Designing an antibody Fv against a DUF5615 protein

The target is a DUF5615 domain-containing protein from Actinomycetes, possibly just one domain of it. Its sequence is: MKLLLDEMYPSTLSAALKAAGIDATAVGALGLTARSDAEVFATAVAGDHALLTENVADFTRLAAEWIANGNHHPGLLIALSSRFSRRPSGIKPLAAAVKAVVHQQLDDRVVYLRRAV

The binder is an antibody Fv, with its heavy and light chains each numbered sequentially. It starts as: VH: EVQLQESGPSLVKPSQTLSLTCSVTGDSRKAGYMSWIRKFPGNKLEYMGYIDRDGELKYHPSLKSRISITRDTSKNQYYLQLNSVTTEDTATYYCASRFEAVWGAGTTVTVSS VL: DIVLTQSPATLSVTPGDSVSLSCRASQSVDFQLHWYQQKSHESPRLLIKYAKHRSSGIPSRFSGSGSGTDFTLSINSVETEDFGMYFCQQNKKGAATFGGGTKLEIK

Co-folded model of the target and the binder:
């Protein structure tokens, strides 16, 4: 699984995921900072990246429209801000939650990440 | 890797039903989503419709009353039926995996008396 | 239906020229615009997906740009194998649709 991290995520998350063996790239590393959600989503799909974001409303709408029009995407991972902090103490729980789903078939799915034990 | 091959009659009479088969070889899991496209004389392409992994169908509105797309997953085959054909349905017909950018070789169908 | 209008209908060029092909959509397709090449007696070949991303095995002389309603396929230094038909295709909304095509031919 290749993972694209939405722009709100710190580089420490990218580093933690890479250290856990997950191929993670931030949107900033692709020059996509401040680009529209539609461009970010299309870029994730074109590169076979699942997308990690906390922006539920915009990306779940895009994913639903994508599927309704007969299109395919590699997966959308939602990390609710009520469940996961972007502060340093939240990095390990989020990386663990991503690792818990990394070997699932995520094609065309929207997955709400859960805190691991 | 997936490969697609269309088969069916090359000549169909007006008012008859055109029936085509798309056969899939290789990694059939990657061909669970199948589209049908046709190319008219004069190089115009028309997207006819698709069947998704769940068996859900979408048809081009202009064809909805005449088209049927089905599949047999045990045979790795996808089928196109086009009812009540006219000479305007003369075209080269392709099946294509929508996301893998894999197209069959195409089969030319002439509708003529 | 979203109508895709390609221009020009025909481009006559000499190998080595650089060209741009236009595709305009009747309503926004965001980035869901794809480019295909079709040579005589061949199946269509995906060149560019999602406006700007080259498909696997496509030479770097092909590039795409644009978003929304206005899209461009560029070929830097046309080679003899590049002559043929070029189609844009959208899959943003409704039934997917193709443009009418641009024929690239030798001058």
């Amino acid at each position: 699984m290749k993972l694209l991290l939405d722009e709100m995520y710190p580089s420490t998350l990218s580093a933690a995921l890479k250290a856990a063996g997950i191929d993670a790239t931030a949107v900033g590393a692709l020059g996509l900072t401040a680009r529209s959600d539609a461009e970010v989503f299309a870029t994730a799909v074109a590169g076979d990246h699942a997308l990690l974001t906390e922006n539920v409303a915009d990306f779940t709408r895009l994913a639903a429209e994508w599927i309704a029009n007969g299109n395919h995407h590699p997966g959308l991972l939602i990390a609710l801000s009520s469940r996961f902090s972007r502060r340093p103490s939240g990095i390990k729980p989020l990386a663990a939650a991503v690792k818990a789903v990394v070997h699932q078939q995520l094609d065309d799915r929207v997955v709400y990440l859960r805190r691991a034990v | 890797e997936v490969q697609l091959q269309e088969s069916g009659p090359s000549l169909v009479k007006p008012s008859q039903t055109l029936s085509l088969t798309c056969s899939v070889t290789g990694d059939s899991r990657k061909a669970g989503y199948m589209s049908w496209i046709r190319k008219f004389p004069g190089n115009k392409l028309e997207y006819m419709g698709y069947i998704d992994r769940d068996g859900e169908l979408k048809y081009h509105p202009s064809l909805k009353s005449r088209i049927s797309i089905t599949r047999d997953t045990s045979k790795n085959q996808y089928y196109l039926q086009l009812n009540s054909v006219t000479t305007e349905d003369t075209a080269t017909y392709y099946c294509a995996s929508r996301f893998e950018a894999v197209w069959g070789a195409g089969t030319t169908v002439t509708v003529s008396s | 239906d979203i109508v895709l209008t390609q221009s020009p209908a025909t481009l006559s060029v000499t190998p080595g020229d650089s060209v741009s092909l236009s595709c305009r959509a009747s309503q926004s397709v965001d980035f869901q615009l794809h480019w295909y090449q079709q040579k005589s007696h061949e199946s269509p070949r995906l060149l560019i997906k999602y406006a700007k991303h080259r498909s696997s095995g496509i030479p770097s002389r092909f590039s795409g740009s644009g978003s929304g309603t206005d899209f461009t396929l560029s070929i830097n230094s046309v080679e003899t194998e590049d002559f043929g038909m070029y189609f844009c295709q959208q899959n943003k909304k409704g039934a997917a649709t193709f443009g009418g095509g641009t024929k690239l031919e030798i001058k």

The site on the target spans two helical stretches, A38 to A46 and E65 to N69, and neighbouring loops, including G70 to H72. The light chain mostly covers the helices, while the heavy chain meets that loop. All structures and binding outcomes here are computed predictions rather than measurements.

Q: Light F31, in CDR-L1, rests against target E39, and light G94, in CDR-L3, hydrogen-bonds through its backbone to target N69. What happens with light F31->L and G94->A together?

A: The modelled interaction gets weaker, so the starting Fv remains the working design. The mutant has no reliable placement on the target, and the effects of the two swaps cannot be separated.

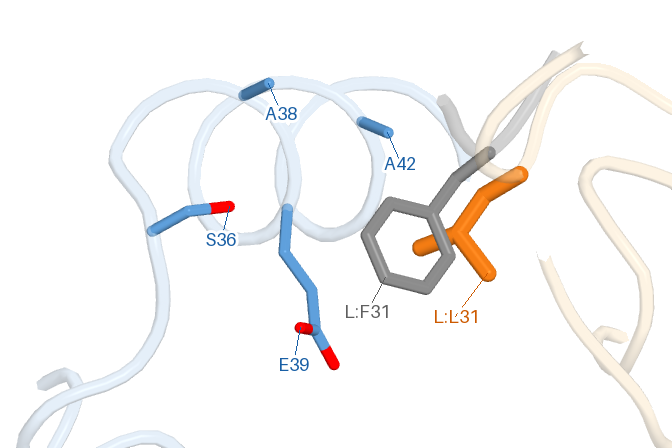
Light F31->L is shown near target S36, A38, E39 and A42, with the old side chain gray, the new one orange and target residues blue. Each close-up shows one of several predicted models, with close polar atoms joined by dashes; only those that persist from model to model count as bonds in the text.

Q: What does light F31->M do alone, replacing the ring that lies against target E39?

A: It is expected to hurt badly. No clear binding arrangement emerges. Methionine is hydrophobic but flexible, which suggests that greasiness alone cannot replace a flat, rigid ring here.

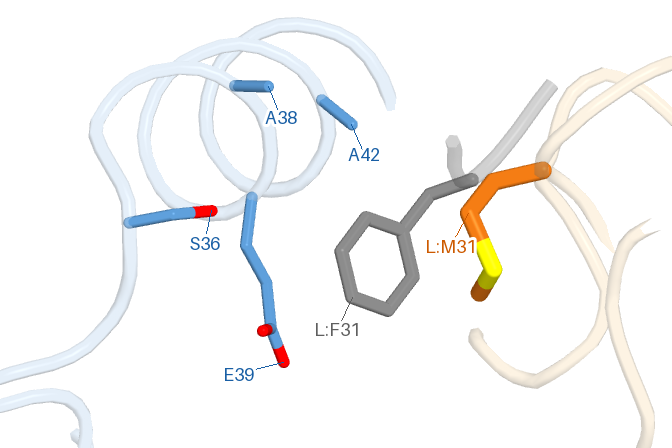
Light F31->M is shown beside target S36, A38, E39 and A42.

Q: Next door in CDR-L1, light D30 touches target A38. How does light D30->G fare?

A: This swap is predicted to be very harmful, and the mutant's position on the target is uncertain. Glycine removes the side chain and frees the backbone, so it may both cost a contact and loosen the loop.

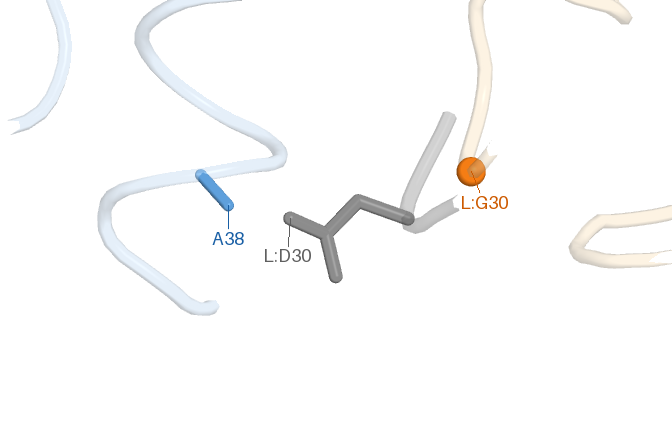
Light D30->G is shown with target A38.

Q: Light G94 reaches target N69 through a backbone hydrogen bond. What comes of light G94->F?

A: The modelled interaction gets stronger, and this mutant becomes the working design. Light F94 keeps the bond and also lies against target N69, a plausible source of the gain. Elsewhere, heavy R98 forms a salt bridge with target D107 and heavy F99 meets target V45. Hydrogen bonds are lost from heavy Y50 to target G70 and from the light K92 backbone to target N69.

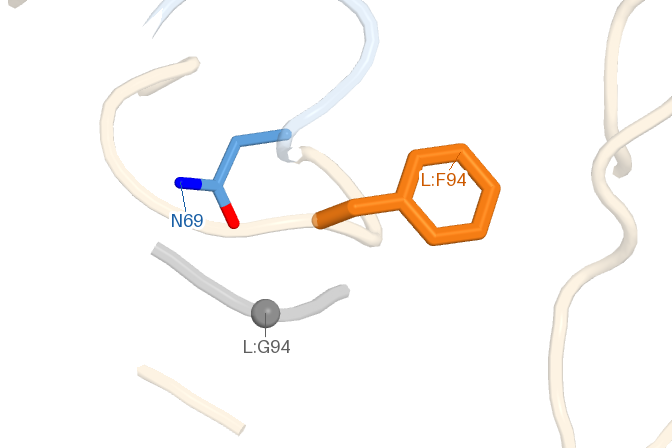
Light G94->F is shown with target N69.

Q: Light K92, in CDR-L3, now only grazes target N69 and N71. What follows from light K92->L?

A: The swap is expected to hurt a great deal, leaving no dependable picture of the complex. Such faint contacts do not explain the loss. This lysine pairs with target E65 in the starting design, so its charge may still matter.

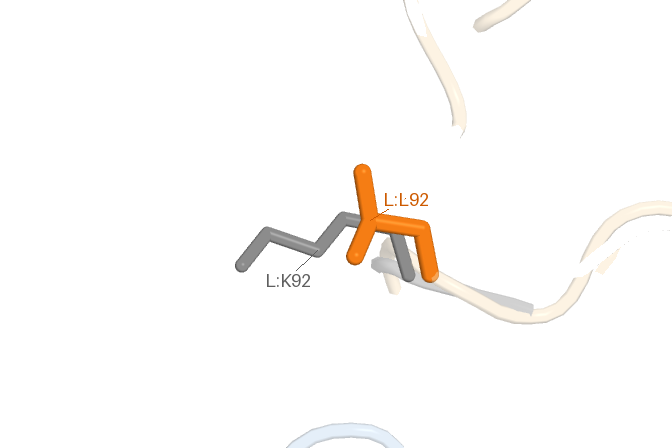
Light K92->L is shown, with no target residue close enough to draw.

Q: Light F31 contacts target E39, while light H53, in CDR-L2, sits against target T43 and A46. What about light F31->H with H53->N?

A: The modelled interaction becomes far weaker, and the new contacts cannot be read reliably. Both swaps bring smaller, more polar side chains that may cover the helix poorly, but either could be responsible.

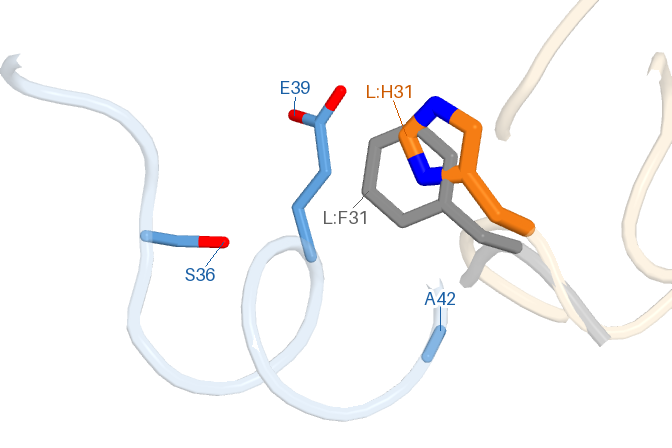
Light F31->H is shown near target S36, E39 and A42.

Q: Light F94 lies against target N69 and bonds to it through the backbone. How does light F94->Q compare?

A: It is predicted to be harmful, so phenylalanine stays. Glutamine still contacts target N69, but the backbone hydrogen bond disappears. The ring may hold this stretch of loop in place better than a flexible amide side chain does.

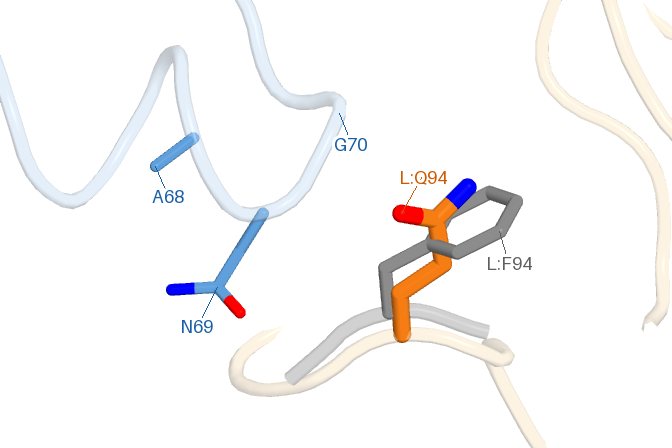
Light F94->Q is shown with target A68, N69 and G70.

Q: Light F31->Y adds a hydroxyl to the ring beside target E39. What is the effect?

A: The swap is predicted to be harmless, with no clear gain, and the working design keeps phenylalanine. Tyrosine preserves the contact with target E39 and adds a hydrogen bond to it, while heavy Y33 gains one to the target G70 backbone. The shared ring seems to be what counts, perhaps because the new bonds merely replace bonds to water.

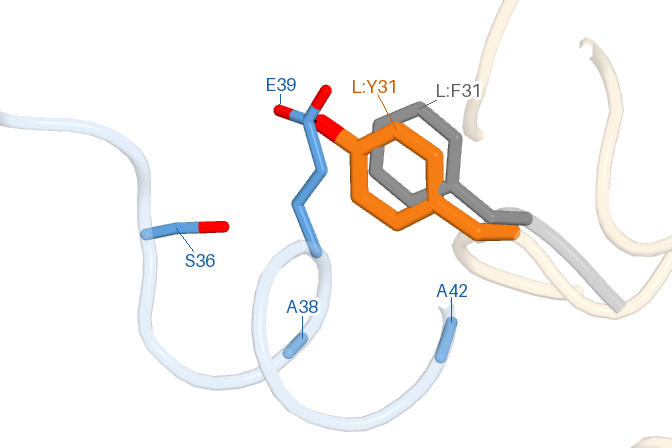
Light F31->Y is shown beside target S36, A38, E39 and A42.

Q: Suppose the ring against target E39 gives way to a carboxylate, through light F31->D. What then?

A: This is expected to hurt severely, and the mutant finds no convincing fit. Aspartate removes the aromatic surface and would put a negative charge near the target's glutamate, probably a double penalty.

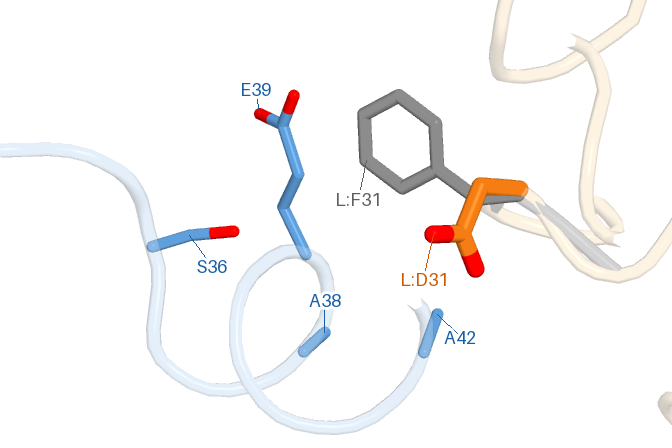
Light F31->D is laid onto the earlier design's pose, near target S36, A38, E39 and A42.

Q: Heavy K58, in CDR-H2, hydrogen-bonds to the backbone of target A68, and light K93, in CDR-L3, just brushes target N69. What do heavy K58->R and light K93->Y do together?

A: The modelled interaction is essentially unchanged, and neither swap is kept. Arginine makes the same backbone bond, and tyrosine stays as marginal as the lysine it replaces, which may explain the tolerance. Heavy R98 loses its salt bridge with target D107 at no evident net cost.

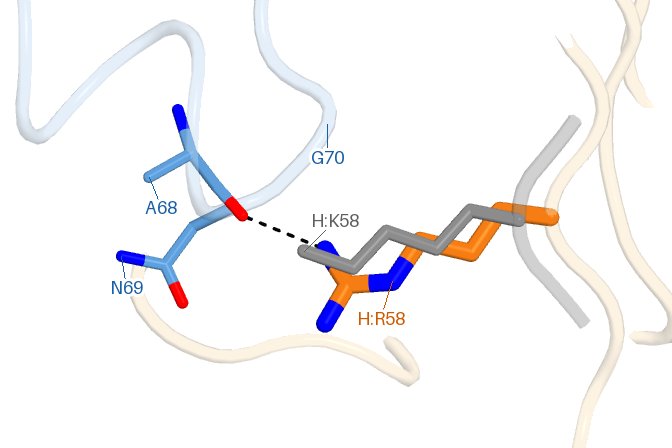
Heavy K58->R is shown with target A68, N69 and G70.

Q: In the working design, heavy Y33 of CDR-H1 touches target H72 and D108 and hydrogen-bonds to the latter. Where does heavy Y33->R lead?

A: It is expected to help greatly, and this mutant becomes the working design. Arginine trades those contacts for a hydrogen bond to the target G70 backbone. Across the interface, light D30 settles against target A38, light Q32 bonds to target W66, and the light K92 backbone regains its bond to target N69. Heavy R98 loses its bridge to target D107, and heavy F99 leaves target V45.

Arginine's long side chain is well suited to donating a bond to a backbone carbonyl, and it may let the whole Fv seat better. Despite the acidic residues nearby, it shows no salt bridge of its own.

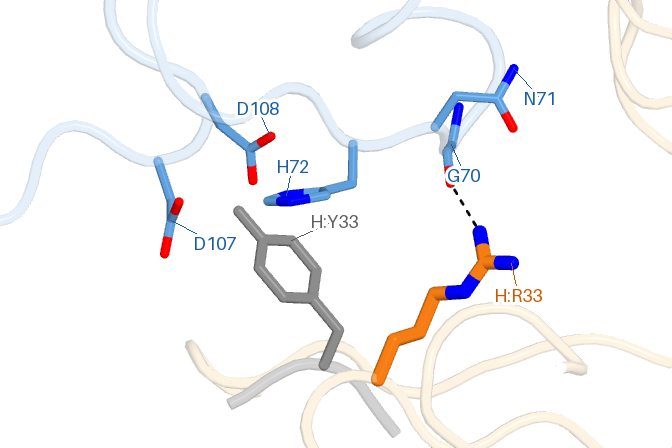
Heavy Y33->R is shown among target G70, N71, H72, D107 and D108.

Q: Heavy D52 and D54, in CDR-H2, make no lasting contact with the target. What happens with heavy D52->N and D54->L?

A: The pair is predicted to be helpful, and both swaps enter the working design. Neither new residue consistently touches the target, but heavy R53, between them, gains a salt bridge with target D108. Removing the flanking negative charges may free that arginine or ease repulsion from the acidic target loop. Neither swap can be credited alone.

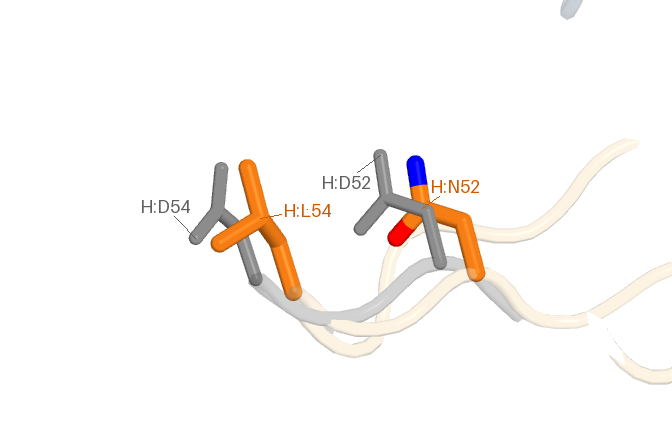
Heavy D52->N and D54->L are shown, with no target residue near enough to draw.

Q: Heavy Y50, also in CDR-H2, rests on target G70. How does heavy Y50->W turn out?

A: The modelled interaction gets much weaker. Tryptophan still meets target G70, but the salt bridge between heavy R53 and target D108 is gone. The larger ring may crowd its neighbours and shift the loop.

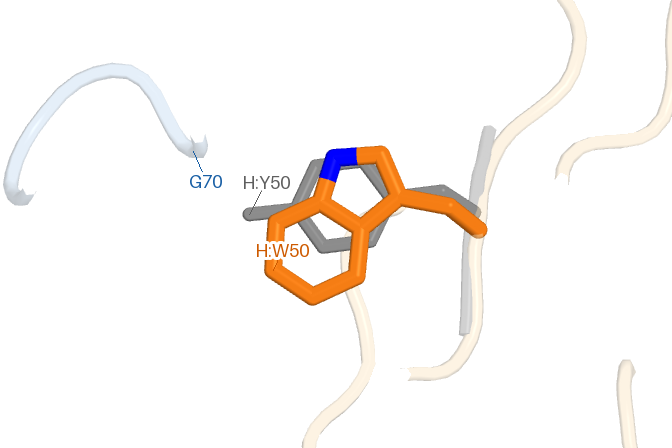
Heavy Y50->W is shown with target G70.

Q: Heavy F99, in CDR-H3, lies against target N71 and H72. Light K52, in CDR-L2, forms a salt bridge with target E39 while sitting near the like charge of target R35. What is the result of heavy F99->I with light K52->H?

A: Together they are expected to hurt. Isoleucine keeps the contact with target H72 but loses N71, and histidine hardly reaches target E39. Either loss could account for the result, and any relief from repulsion by target R35 appears insufficient to compensate.

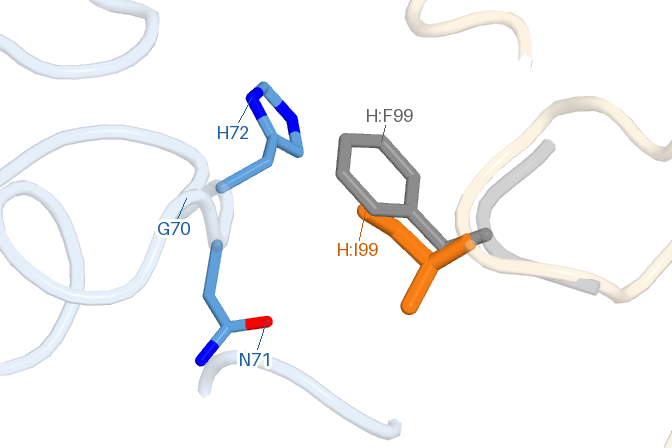
Heavy F99->I is shown with target G70, N71 and H72.

Q: Light D30 meets target A38, and light H53 covers target T43 and A46. What do light D30->F and H53->K bring?

A: This mutant is predicted to be very harmful to binding. Phenylalanine still contacts target A38, but lysine leaves target T43 and only skims A46. Also lost are the heavy R53 bridge to target D108, the light Q32 bond to target W66 and the light Y50 contact with target A42. Such scattered losses suggest a shift of the whole Fv, which either swap might cause.

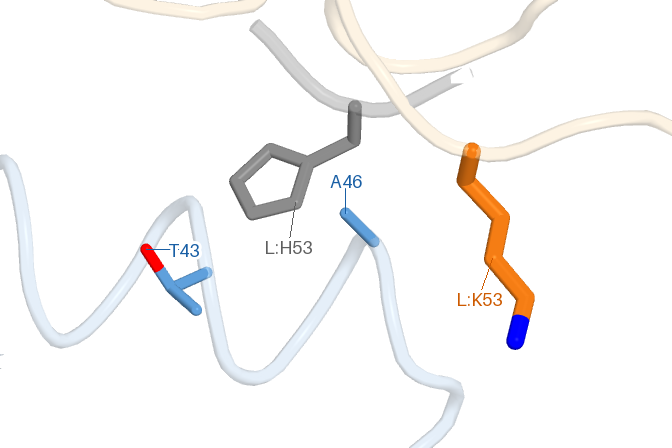
Light H53->K is shown with target T43 and A46.

Q: Light F31->K puts a positive charge where the ring meets target E39. How does it fare?

A: The modelled interaction weakens sharply. Lysine lies against target E39 and forms a salt bridge with it, yet light D30 parts from target A38, light Y50 parts from target A42, and light Q32 loses its bond to target W66. A charge pair apparently cannot replace the ring's support for the surrounding fit.

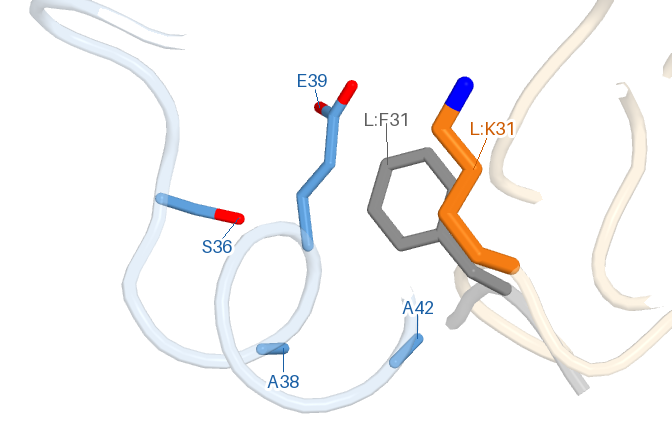
Light F31->K is shown beside target S36, A38, E39 and A42.

Q: What if light F31->S replaces the ring at target E39 with a small polar side chain?

A: It is expected to hurt, and phenylalanine stays. Serine makes only glancing contact with target E39 and A42, probably leaving the ring's space unfilled. The contacts do not establish why it is penalized less heavily than lysine.

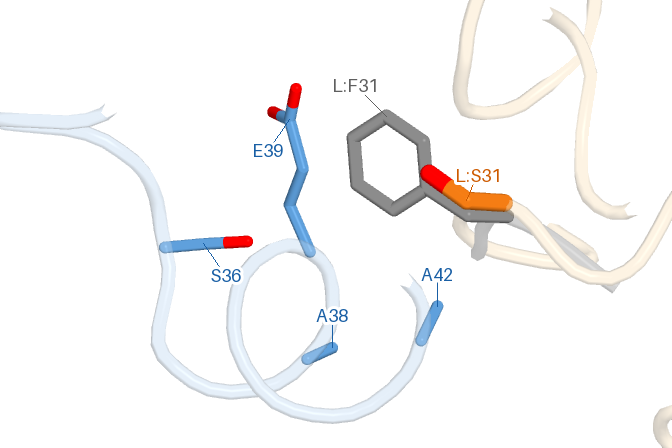
Light F31->S is shown near target S36, A38, E39 and A42.

The best design overall carries light G94->F with heavy Y33->R, D52->N and D54->L. Its modelled interaction is far stronger than that of the starting Fv, and its interface is predicted with confidence. Its sequence is: VH: EVQLQESGPSLVKPSQTLSLTCSVTGDSRKAGRMSWIRKFPGNKLEYMGYINRLGELKYHPSLKSRISITRDTSKNQYYLQLNSVTTEDTATYYCASRFEAVWGAGTTVTVSS VL: DIVLTQSPATLSVTPGDSVSLSCRASQSVDFQLHWYQQKSHESPRLLIKYAKHRSSGIPSRFSGSGSGTDFTLSINSVETEDFGMYFCQQNKKFAATFGGGTKLEIK

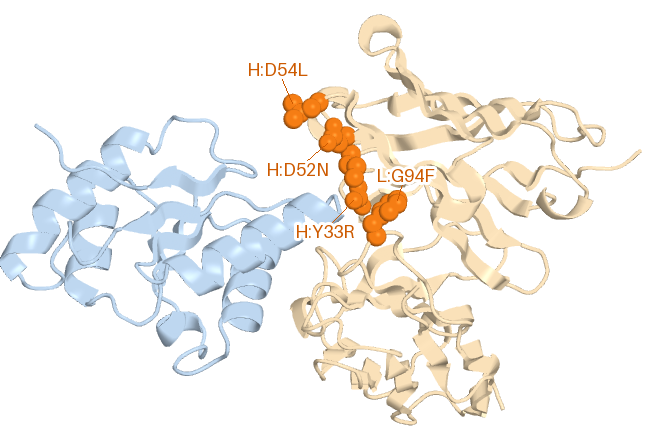
The whole final complex is shown with the target pale blue, the binder pale orange and the side chains that differ from the start as orange spheres.

So what does this target want from a binder? Along the target helix from A38 to A46, the predictions favor a surface of rings, supplied by light F31, Y50 and H53, with light D30 alongside and light K52 pairing with target E39. The evidence is firmest at light position 31, where phenylalanine and tyrosine are the only tested residues that hold up.

Around target A68 to H72, they favor hydrogen bonds backed by aromatic contact. Arginine at heavy position 33 and phenylalanine at light position 94 are each supported by a single swap. Lysine or arginine appears to serve at heavy position 58, while heavy F99 and light N91 hold target N71. Facing target D108, the predictions favor heavy R53 with uncharged neighbours.

They argue against glycine at light position 30, leucine at light position 92 and tryptophan at heavy position 50. They also argue against giving up the ring at light position 31, even in exchange for a salt bridge.